# Substitutions in a minibinder against a DUF309 domain-containing protein

The target is a DUF309 domain-containing protein from Planctomycetia. Its site is a largely helical surface that mixes hydrophobic side chains with polar and charged ones.

Target sequence: MTTPPRYLPSMPLPPYTYVPGRTPHPIRDPAGHMYGKHEQSAELDIENWQRCDQYLFGIDLFNHGYYWEAHEAWESLWHAAERTGPIADFLKGLIKLAAAGVKTREGSKVGRVRHSVRSAALLHQASIALSLTEESRLMGLNPLQIAYLAEHAGREAMPHGGENAIERVFDFQLTPGGD

Starting minibinder, 75 residues: MRRDFESLEEFAEFAIRRLEESGLLSESQVKSYARFLRFAAKNMEDDFEILLSFFRSLLRAIRASSPEAREFFAQ

The predicted pose of the binder on its target:
């Protein structure tokens, strides 16, 4: 798979992705790539998702193997969605998919599977609540397709080359688009 | 949990039959939920309560989608 496209190309990718026990903690460690940085509240505008930096950067981070950082970016949006309702469920579904990536980097098959199940459940839940189909897009993504991909990720064997901190652990990427 | 289910897989097949019998979901939706429930049941055998929590959340979303679904799954 070639280098995934960037959806927020103005924001540089971090120098590493967090892997507990193998890298500095991004926020708590003085050597962390987020140490001392000022965090701002995320703003969510569902209809203008193309202008939602945390959403797009989270996609860039996920597609490039920065699963912990993608989790953090989307977590701030999930709070902005007030943590309830179908949009919040959709965002939490993406967050759980990123968490499966984190667990895969940690070498945890159990963690990969559990978070993949949670991701798929939330994506199905959001799709029902919004009456989405397999052709529907929500914030440029296809939630039912992603649910299928999360289930697939949970069924597959653990990847072999997990020593590279930025190596992707999924055989797919998120491609927002369509409007 | 109910004593009628000897395994998570048995529970999943029961849930799938309920979704099919409702007639309130499209064929595509039923297929998607069946795939998910079977996957979850096969891979979360030590987490029965977690699977139930996910199923209850899915049922809640289905019940909220229409009055007919709310009535059918209230039982």

All structures and outcomes here are computed predictions, and no binding has been measured.

In the starting model, binder helix 2 lays F36 and F39 over the surface around target V117, while helix 3 runs past target A121, Q125 and I128. Binder D47, in the connecting loop, pairs with target R114. Each trial modifies the best design so far, called the parent sequence.

## Trial 1: Y33D and L58Y

With Y33D and L58Y in place, the target is predicted to be engaged far worse than by the parent sequence, which is retained. Binder Y33 (helix 2) originally rests on target H124 and I128 and hydrogen-bonds to the H124 backbone, while binder L58 (helix 3) meets target H124 and Q125. The variant cannot be placed reliably. Aspartate may forfeit the aromatic packing, or tyrosine may crowd position 58.

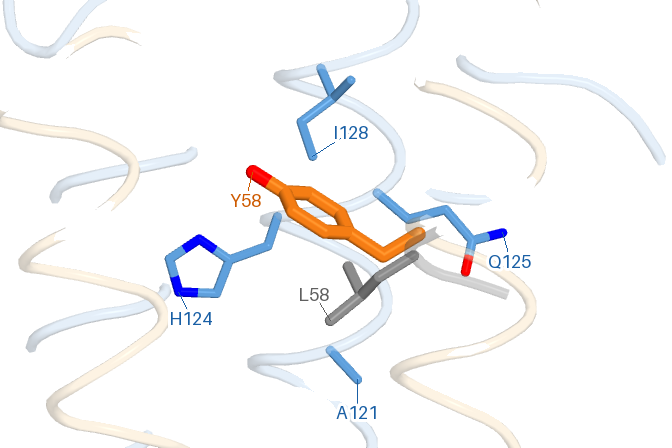
L58Y near target A121, H124, Q125 and I128, with the variant overlaid on the earlier pose (old side chain gray, new orange, target residues blue). Throughout, dashed lines are the polar contacts of just the one model drawn; the text follows the consensus of the predictions, so the two can differ.

## Trial 2: D47Y

The binder carrying D47Y underperforms the parent sequence in predicted binding and is set aside. Tyrosine cannot reproduce the salt bridge from the loop aspartate to target R114, and no dependable binding geometry emerges. A negative charge therefore seems useful beside this arginine.

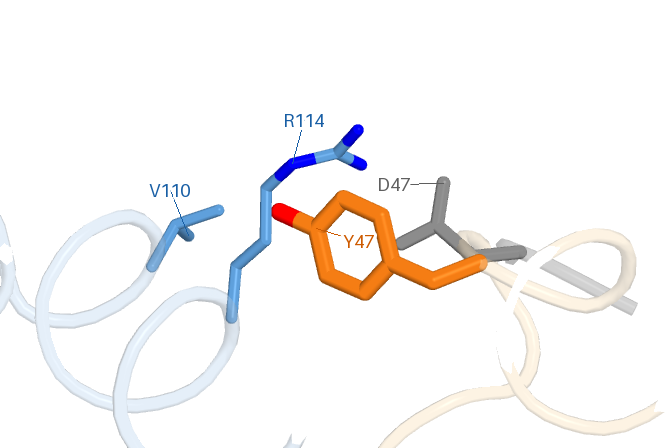
D47Y beside target V110 and R114.

## Trial 3: F39D and A61K

Calculations indicate that F39D with A61K strongly disfavors complex formation, so the parent sequence stands. Binder F39 (helix 2) covers target V117, E151, G154 and R155, and binder A61 (helix 3) lies against target Q125 and I128. The variant's placement is uncertain. Both substitutions put charge at nonpolar contact positions, and the aspartate may also repel target E151.

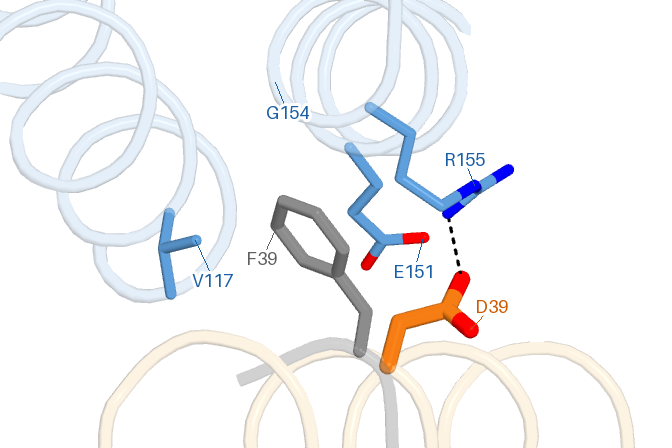
F39D with target V117, E151, G154 and R155.

## Trial 4: I62L

I62L is predicted to render the binder more potent than the parent sequence and is carried forward. In helix 3, isoleucine leans on target I128, whereas leucine makes no persistent contact with the target. The contacts do not explain the gain, although leucine's greater helix propensity could contribute.

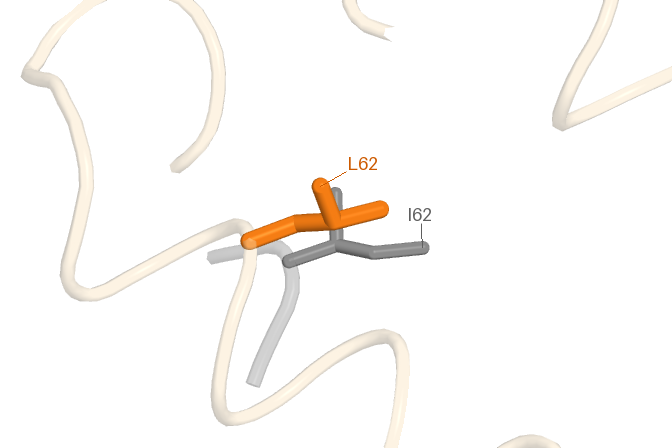
I62L, with the old binder overlaid on the new pose and no target residue near enough to draw.

## Trial 5: R35N and F36M

With R35N and F36M in helix 2, modelled binding is far weaker than for the parent sequence, and neither is kept. Binder R35 lies on target Y148 and pairs with E151, while binder F36 spans target V117, A120, A121, H124 and E151. The variant has no well-defined position on the target. Asparagine removes the charge, and flexible methionine may cover this patch less well than a flat ring, but the effects are not separated.

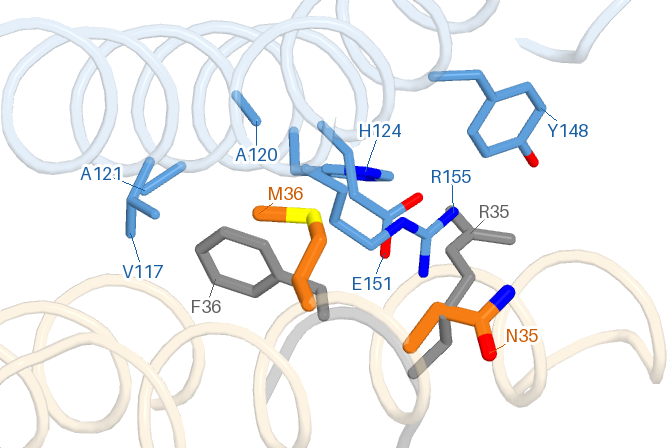
F36M and R35N amid target V117, A120, A121, H124, Y148, E151 and R155.

## Trial 6: D47P and L58F

The variant bearing D47P and L58F falls far short of the parent sequence in predicted binding and is discarded. Binder D47, by now only grazing target R114, loses that contact as proline. Position 58 meets target I128 as either leucine or phenylalanine. These modest changes leave the large loss unexplained; a constrained loop or excess bulk in helix 3 is possible.

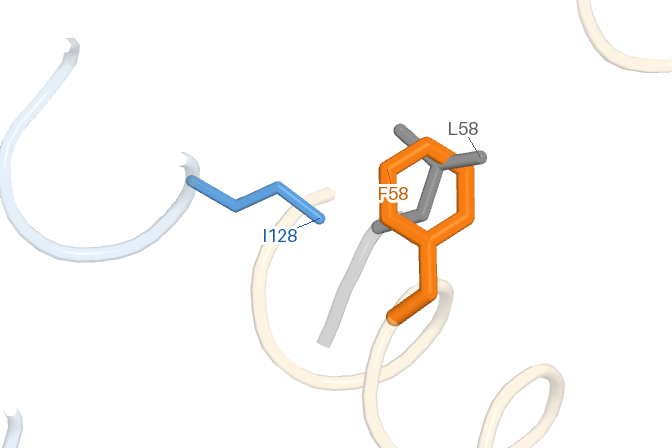
L58F next to target I128.

## Trial 7: F39Y and F54Y

Calculations indicate that F39Y with F54Y makes complex formation much less favorable, leaving the parent sequence unchanged. Binder F39 occupies its patch around target V117 and G154, and binder F54 (helix 3) now contacts target H124 and I128. No trustworthy arrangement is found for the variant. Each ring gains only a hydroxyl, which may disturb packing or be costly to bury at either site.

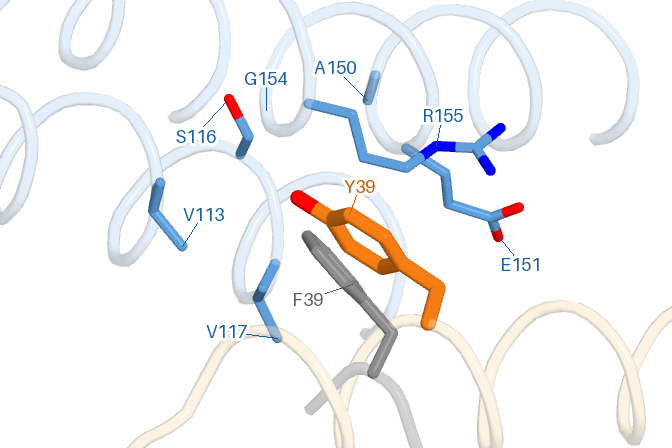
F39Y among target V113, S116, V117, A150, E151, G154 and R155.

## Trial 8: S32A and A74G

S32A and A74G are expected to make the binder more potent than the parent sequence, and both are adopted. Binder S32 (helix 2) brushes target H124, but alanine has no lasting target contact, nor does loop position 74 before or after. Elsewhere, binder D47 gains a salt bridge to target R118. The benefit may be indirect, perhaps through alanine stabilizing the helix, though neither substitution is tested alone.

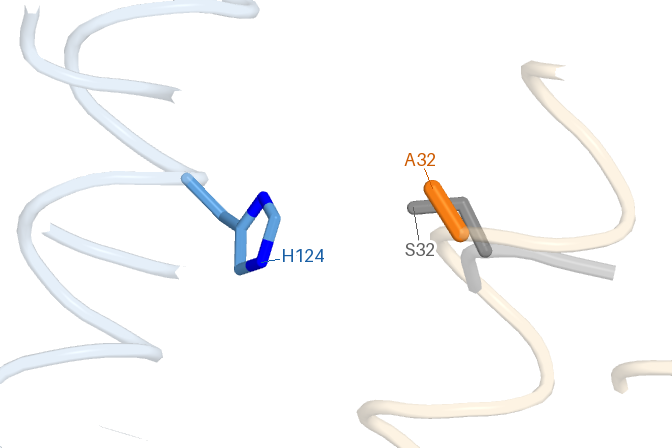
S32A near target H124.

## Trial 9: I50V and S57K

With I50V and S57K in helix 3, predicted engagement is worse than for the parent sequence, which is retained. Binder I50 sits against target V117, R118 and A121, contacts that the shorter valine gives up. Lysine at 57 reaches target Q125, which serine only skims. The bridge from binder D47 to target R118 also disappears, and new packing by binder Y33 and F54 apparently does not compensate.

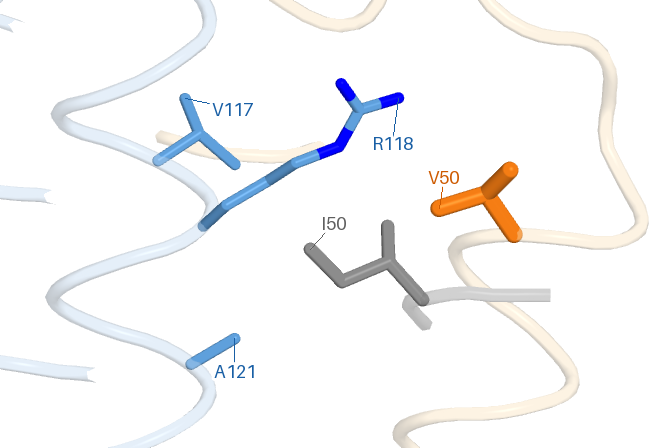
I50V with target V117, R118 and A121.

## Trial 10: N43V and F54E

The binder carrying N43V and F54E outperforms the parent sequence in predicted binding and replaces it. Position 43 (helix 2) still meets target V113, now with a matching hydrophobic side chain. Binder F54 lies on target H124 and I128, whereas E54 rests on target R118 and A121 and forms a salt bridge with that arginine.

The pose shifts, bringing binder L25 onto target I128 and binder Y33 onto target H124, while binder D47 switches from target R118 to R114. Hydrophobic matching and charge pairing may both contribute.

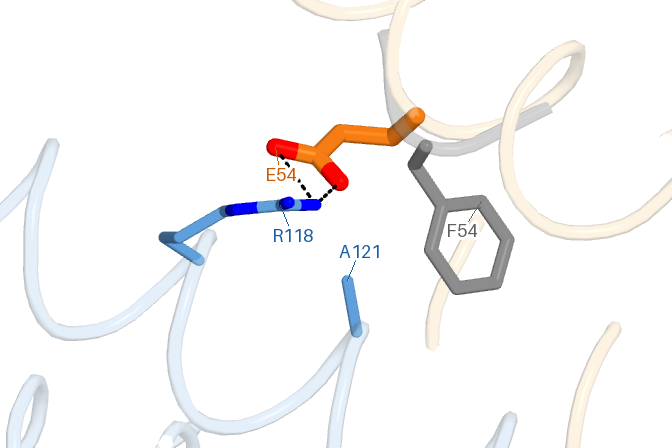
F54E with target R118 and A121, the old binder overlaid on the new pose.

## Trial 11: S57R and L58K

Calculations indicate that S57R with L58K disfavors complex formation relative to the parent sequence, so both are dropped. Arginine loses the hydrogen bond from binder S57 to target Q125. Lysine trades leucine's packing on target Q125 and I128 for a salt bridge to D89 and a hydrogen bond to Q125. These polar contacts may not repay what is lost.

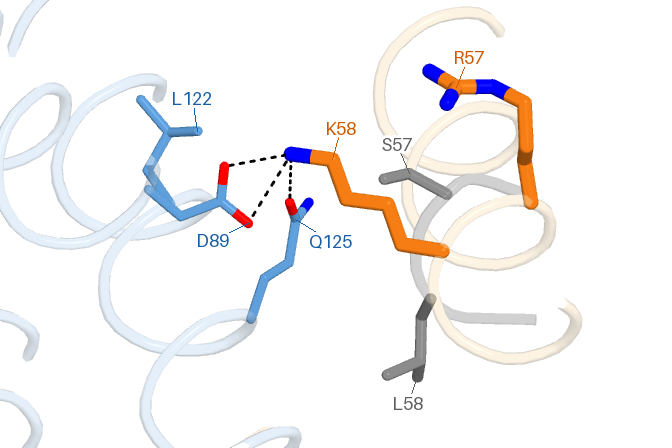
L58K and S57R with target D89, L122 and Q125, the old binder overlaid on the new pose.

## Trial 12: L25A and V43A

L25A and V43A are predicted to leave the binder far less potent than the parent sequence and are not kept. Binder loop residue 25 loses its hold on target I128. At 43, valine's packing against target V113 gives way to glancing contact with V113 and V117. Alanine is probably too short to cover one or both of these hydrophobic spots.

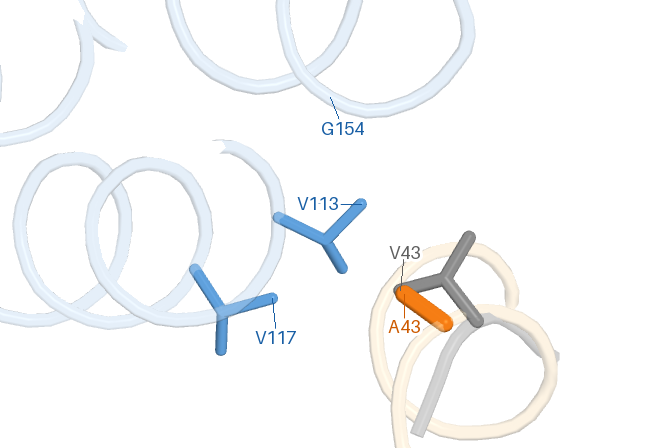
V43A near target V113, V117 and G154.

## Trial 13: L25A and F36L

With L25A and F36L in place, computed binding is far poorer than for the parent sequence, which stands. Binder A25 scarcely reaches target I128. Leucine at 36 keeps most of phenylalanine's partners but loses target H124, and binder Y33, F39 and S57 also shed contacts. Smaller side chains may loosen the wider interface, although L25A, shared with the previous trial, prevents assigning the loss to F36L.

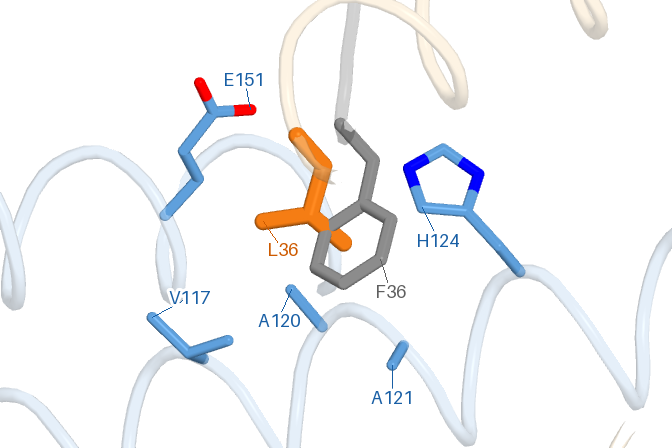
F36L with target V117, A120, A121, H124 and E151.

## Trial 14: I50L and L62F

The variant bearing I50L and L62F trails the parent sequence in predicted binding and is set aside. Binder position 50 adds target R118 to its contact with R114, and phenylalanine at 62 settles on target I128, which leucine only brushes. The added contacts do not account for the decline.

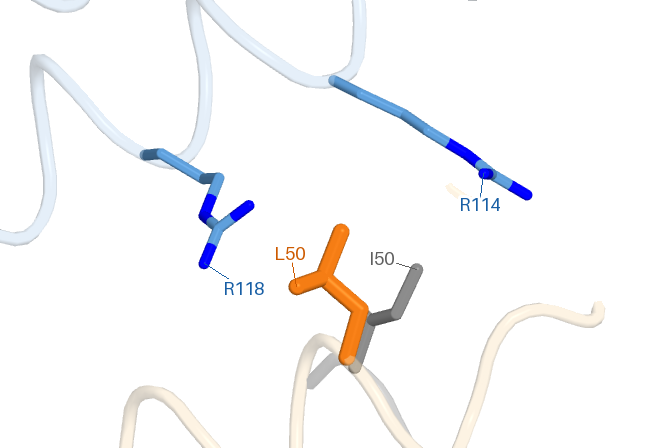
I50L beside target R114 and R118.

## Trial 15: Q29Y and F39Y

Calculations indicate that Q29Y with F39Y strongly disfavors complex formation, and the parent sequence is retained. Binder Q29 (helix 2) makes only marginal contact, whereas tyrosine lies on target H124, I128 and L144 and hydrogen-bonds to H124. Binder Y39 hydrogen-bonds to the backbone of target G154 and R155 but leaves E151. Binder L25 and Y33 both lose target I128, suggesting that the new contacts displace more useful ones.

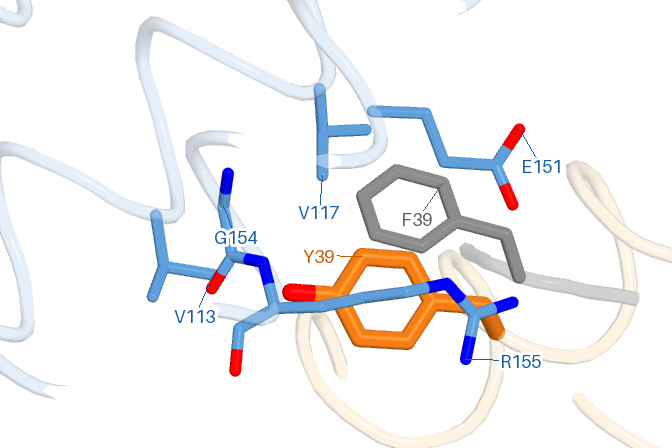
F39Y with target V113, V117, E151, G154 and R155.

## Trial 16: R35M and M44I

R35M and M44I are expected to leave the binder about as potent as the parent sequence and are not adopted. Position 44 (helix 2) contacts target V117 either way. Methionine at 35 gives up target Y148 and the salt bridge to E151, but also removes a positive charge near target R155, so these effects may cancel.

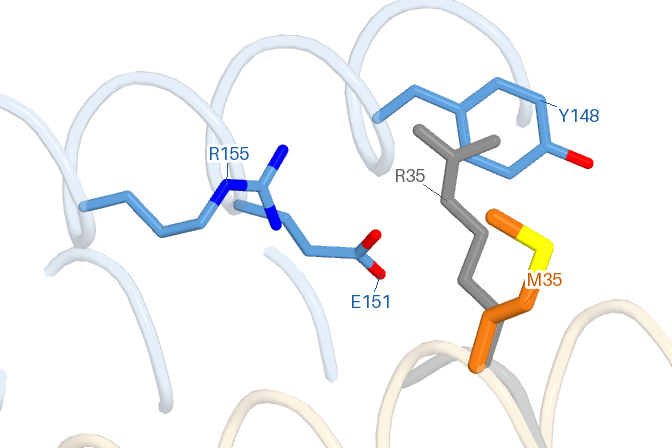
R35M near target Y148, E151 and R155.

## Trial 17: I50T and A61M

With I50T and A61M in place, the target is predicted to be engaged better than by the parent sequence, and both are carried forward. Binder A61 contacts only target Q125, whereas methionine extends across Q125, I128 and A129. Threonine at 50 retains little of isoleucine's contact with target R114, and binder A32 now meets target L144. Methionine's added nonpolar coverage is a plausible cause, though it is not isolated.

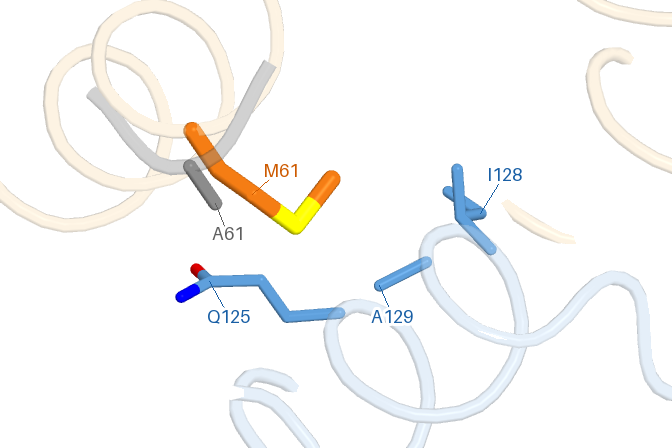
A61M against target Q125, I128 and A129.

## Trial 18: S57G and S65R

The binder carrying S57G and S65R roughly matches the parent sequence in predicted binding and does not replace it. Glycine loses serine's hydrogen bond to target Q125. Farther along helix 3, position 65 previously has no consistent target contact, but arginine rests on target A129 and hydrogen-bonds to its backbone. The gain may offset the loss.

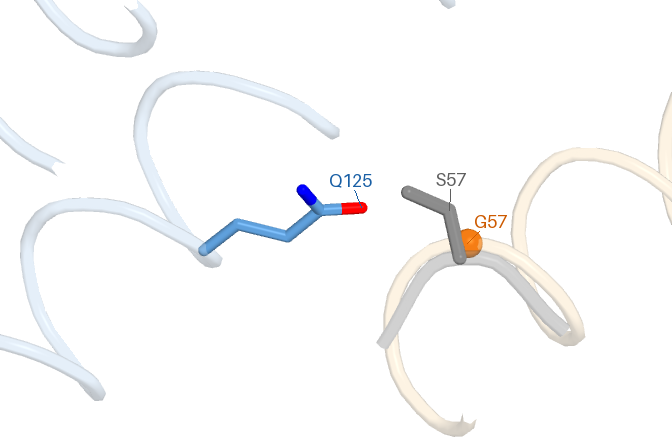
S57G beside target Q125.

## The final design and what the target favors

The best design comes from trial 17 and carries S32A, N43V, I50T, F54E, A61M, I62L and A74G. It is predicted to bind far better than the start, with a confidently modelled interface.

Final sequence: MRRDFESLEEFAEFAIRRLEESGLLSESQVKAYARFLRFAAKVMEDDFETLLSEFRSLLRMLRASSPEAREFFGQ

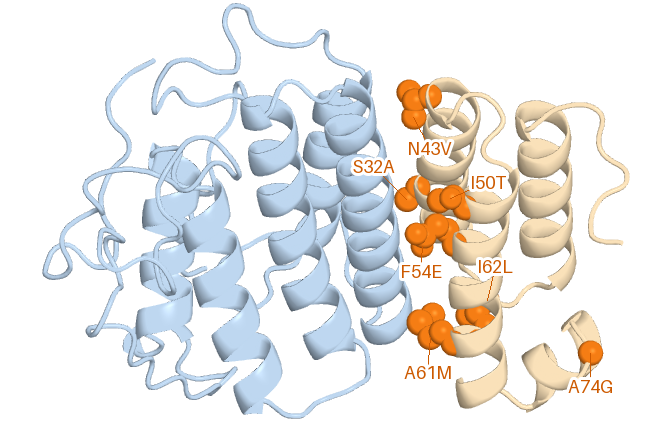
The final complex, with the target pale blue, the binder pale orange and side chains that differ from the start as orange spheres.

The predictions favor a hydrophobic center, with binder F36 over target V117, A120, A121 and H124, and binder F39 beside it toward target G154. Binder V43 and M44 add aliphatic cover for target V113 and V117, while binder L25, Y33 and M61 gather around target I128. Acidic side chains at binder 47 and 54 suit target R114 and R118. The polar contacts of binder R35 and S57 appear replaceable in some combinations, and leucine is preferred to isoleucine at 62.

Most substitutions are paired, so individual cautions are tentative. The predictions disfavor variants that replace F36 or F39, even conservatively, shorten L25, remove the acid at 47, or put an aromatic or charged residue at 58. Extra hydrogen bonds and salt bridges offer no assured gain when they come at the expense of packing around target I128.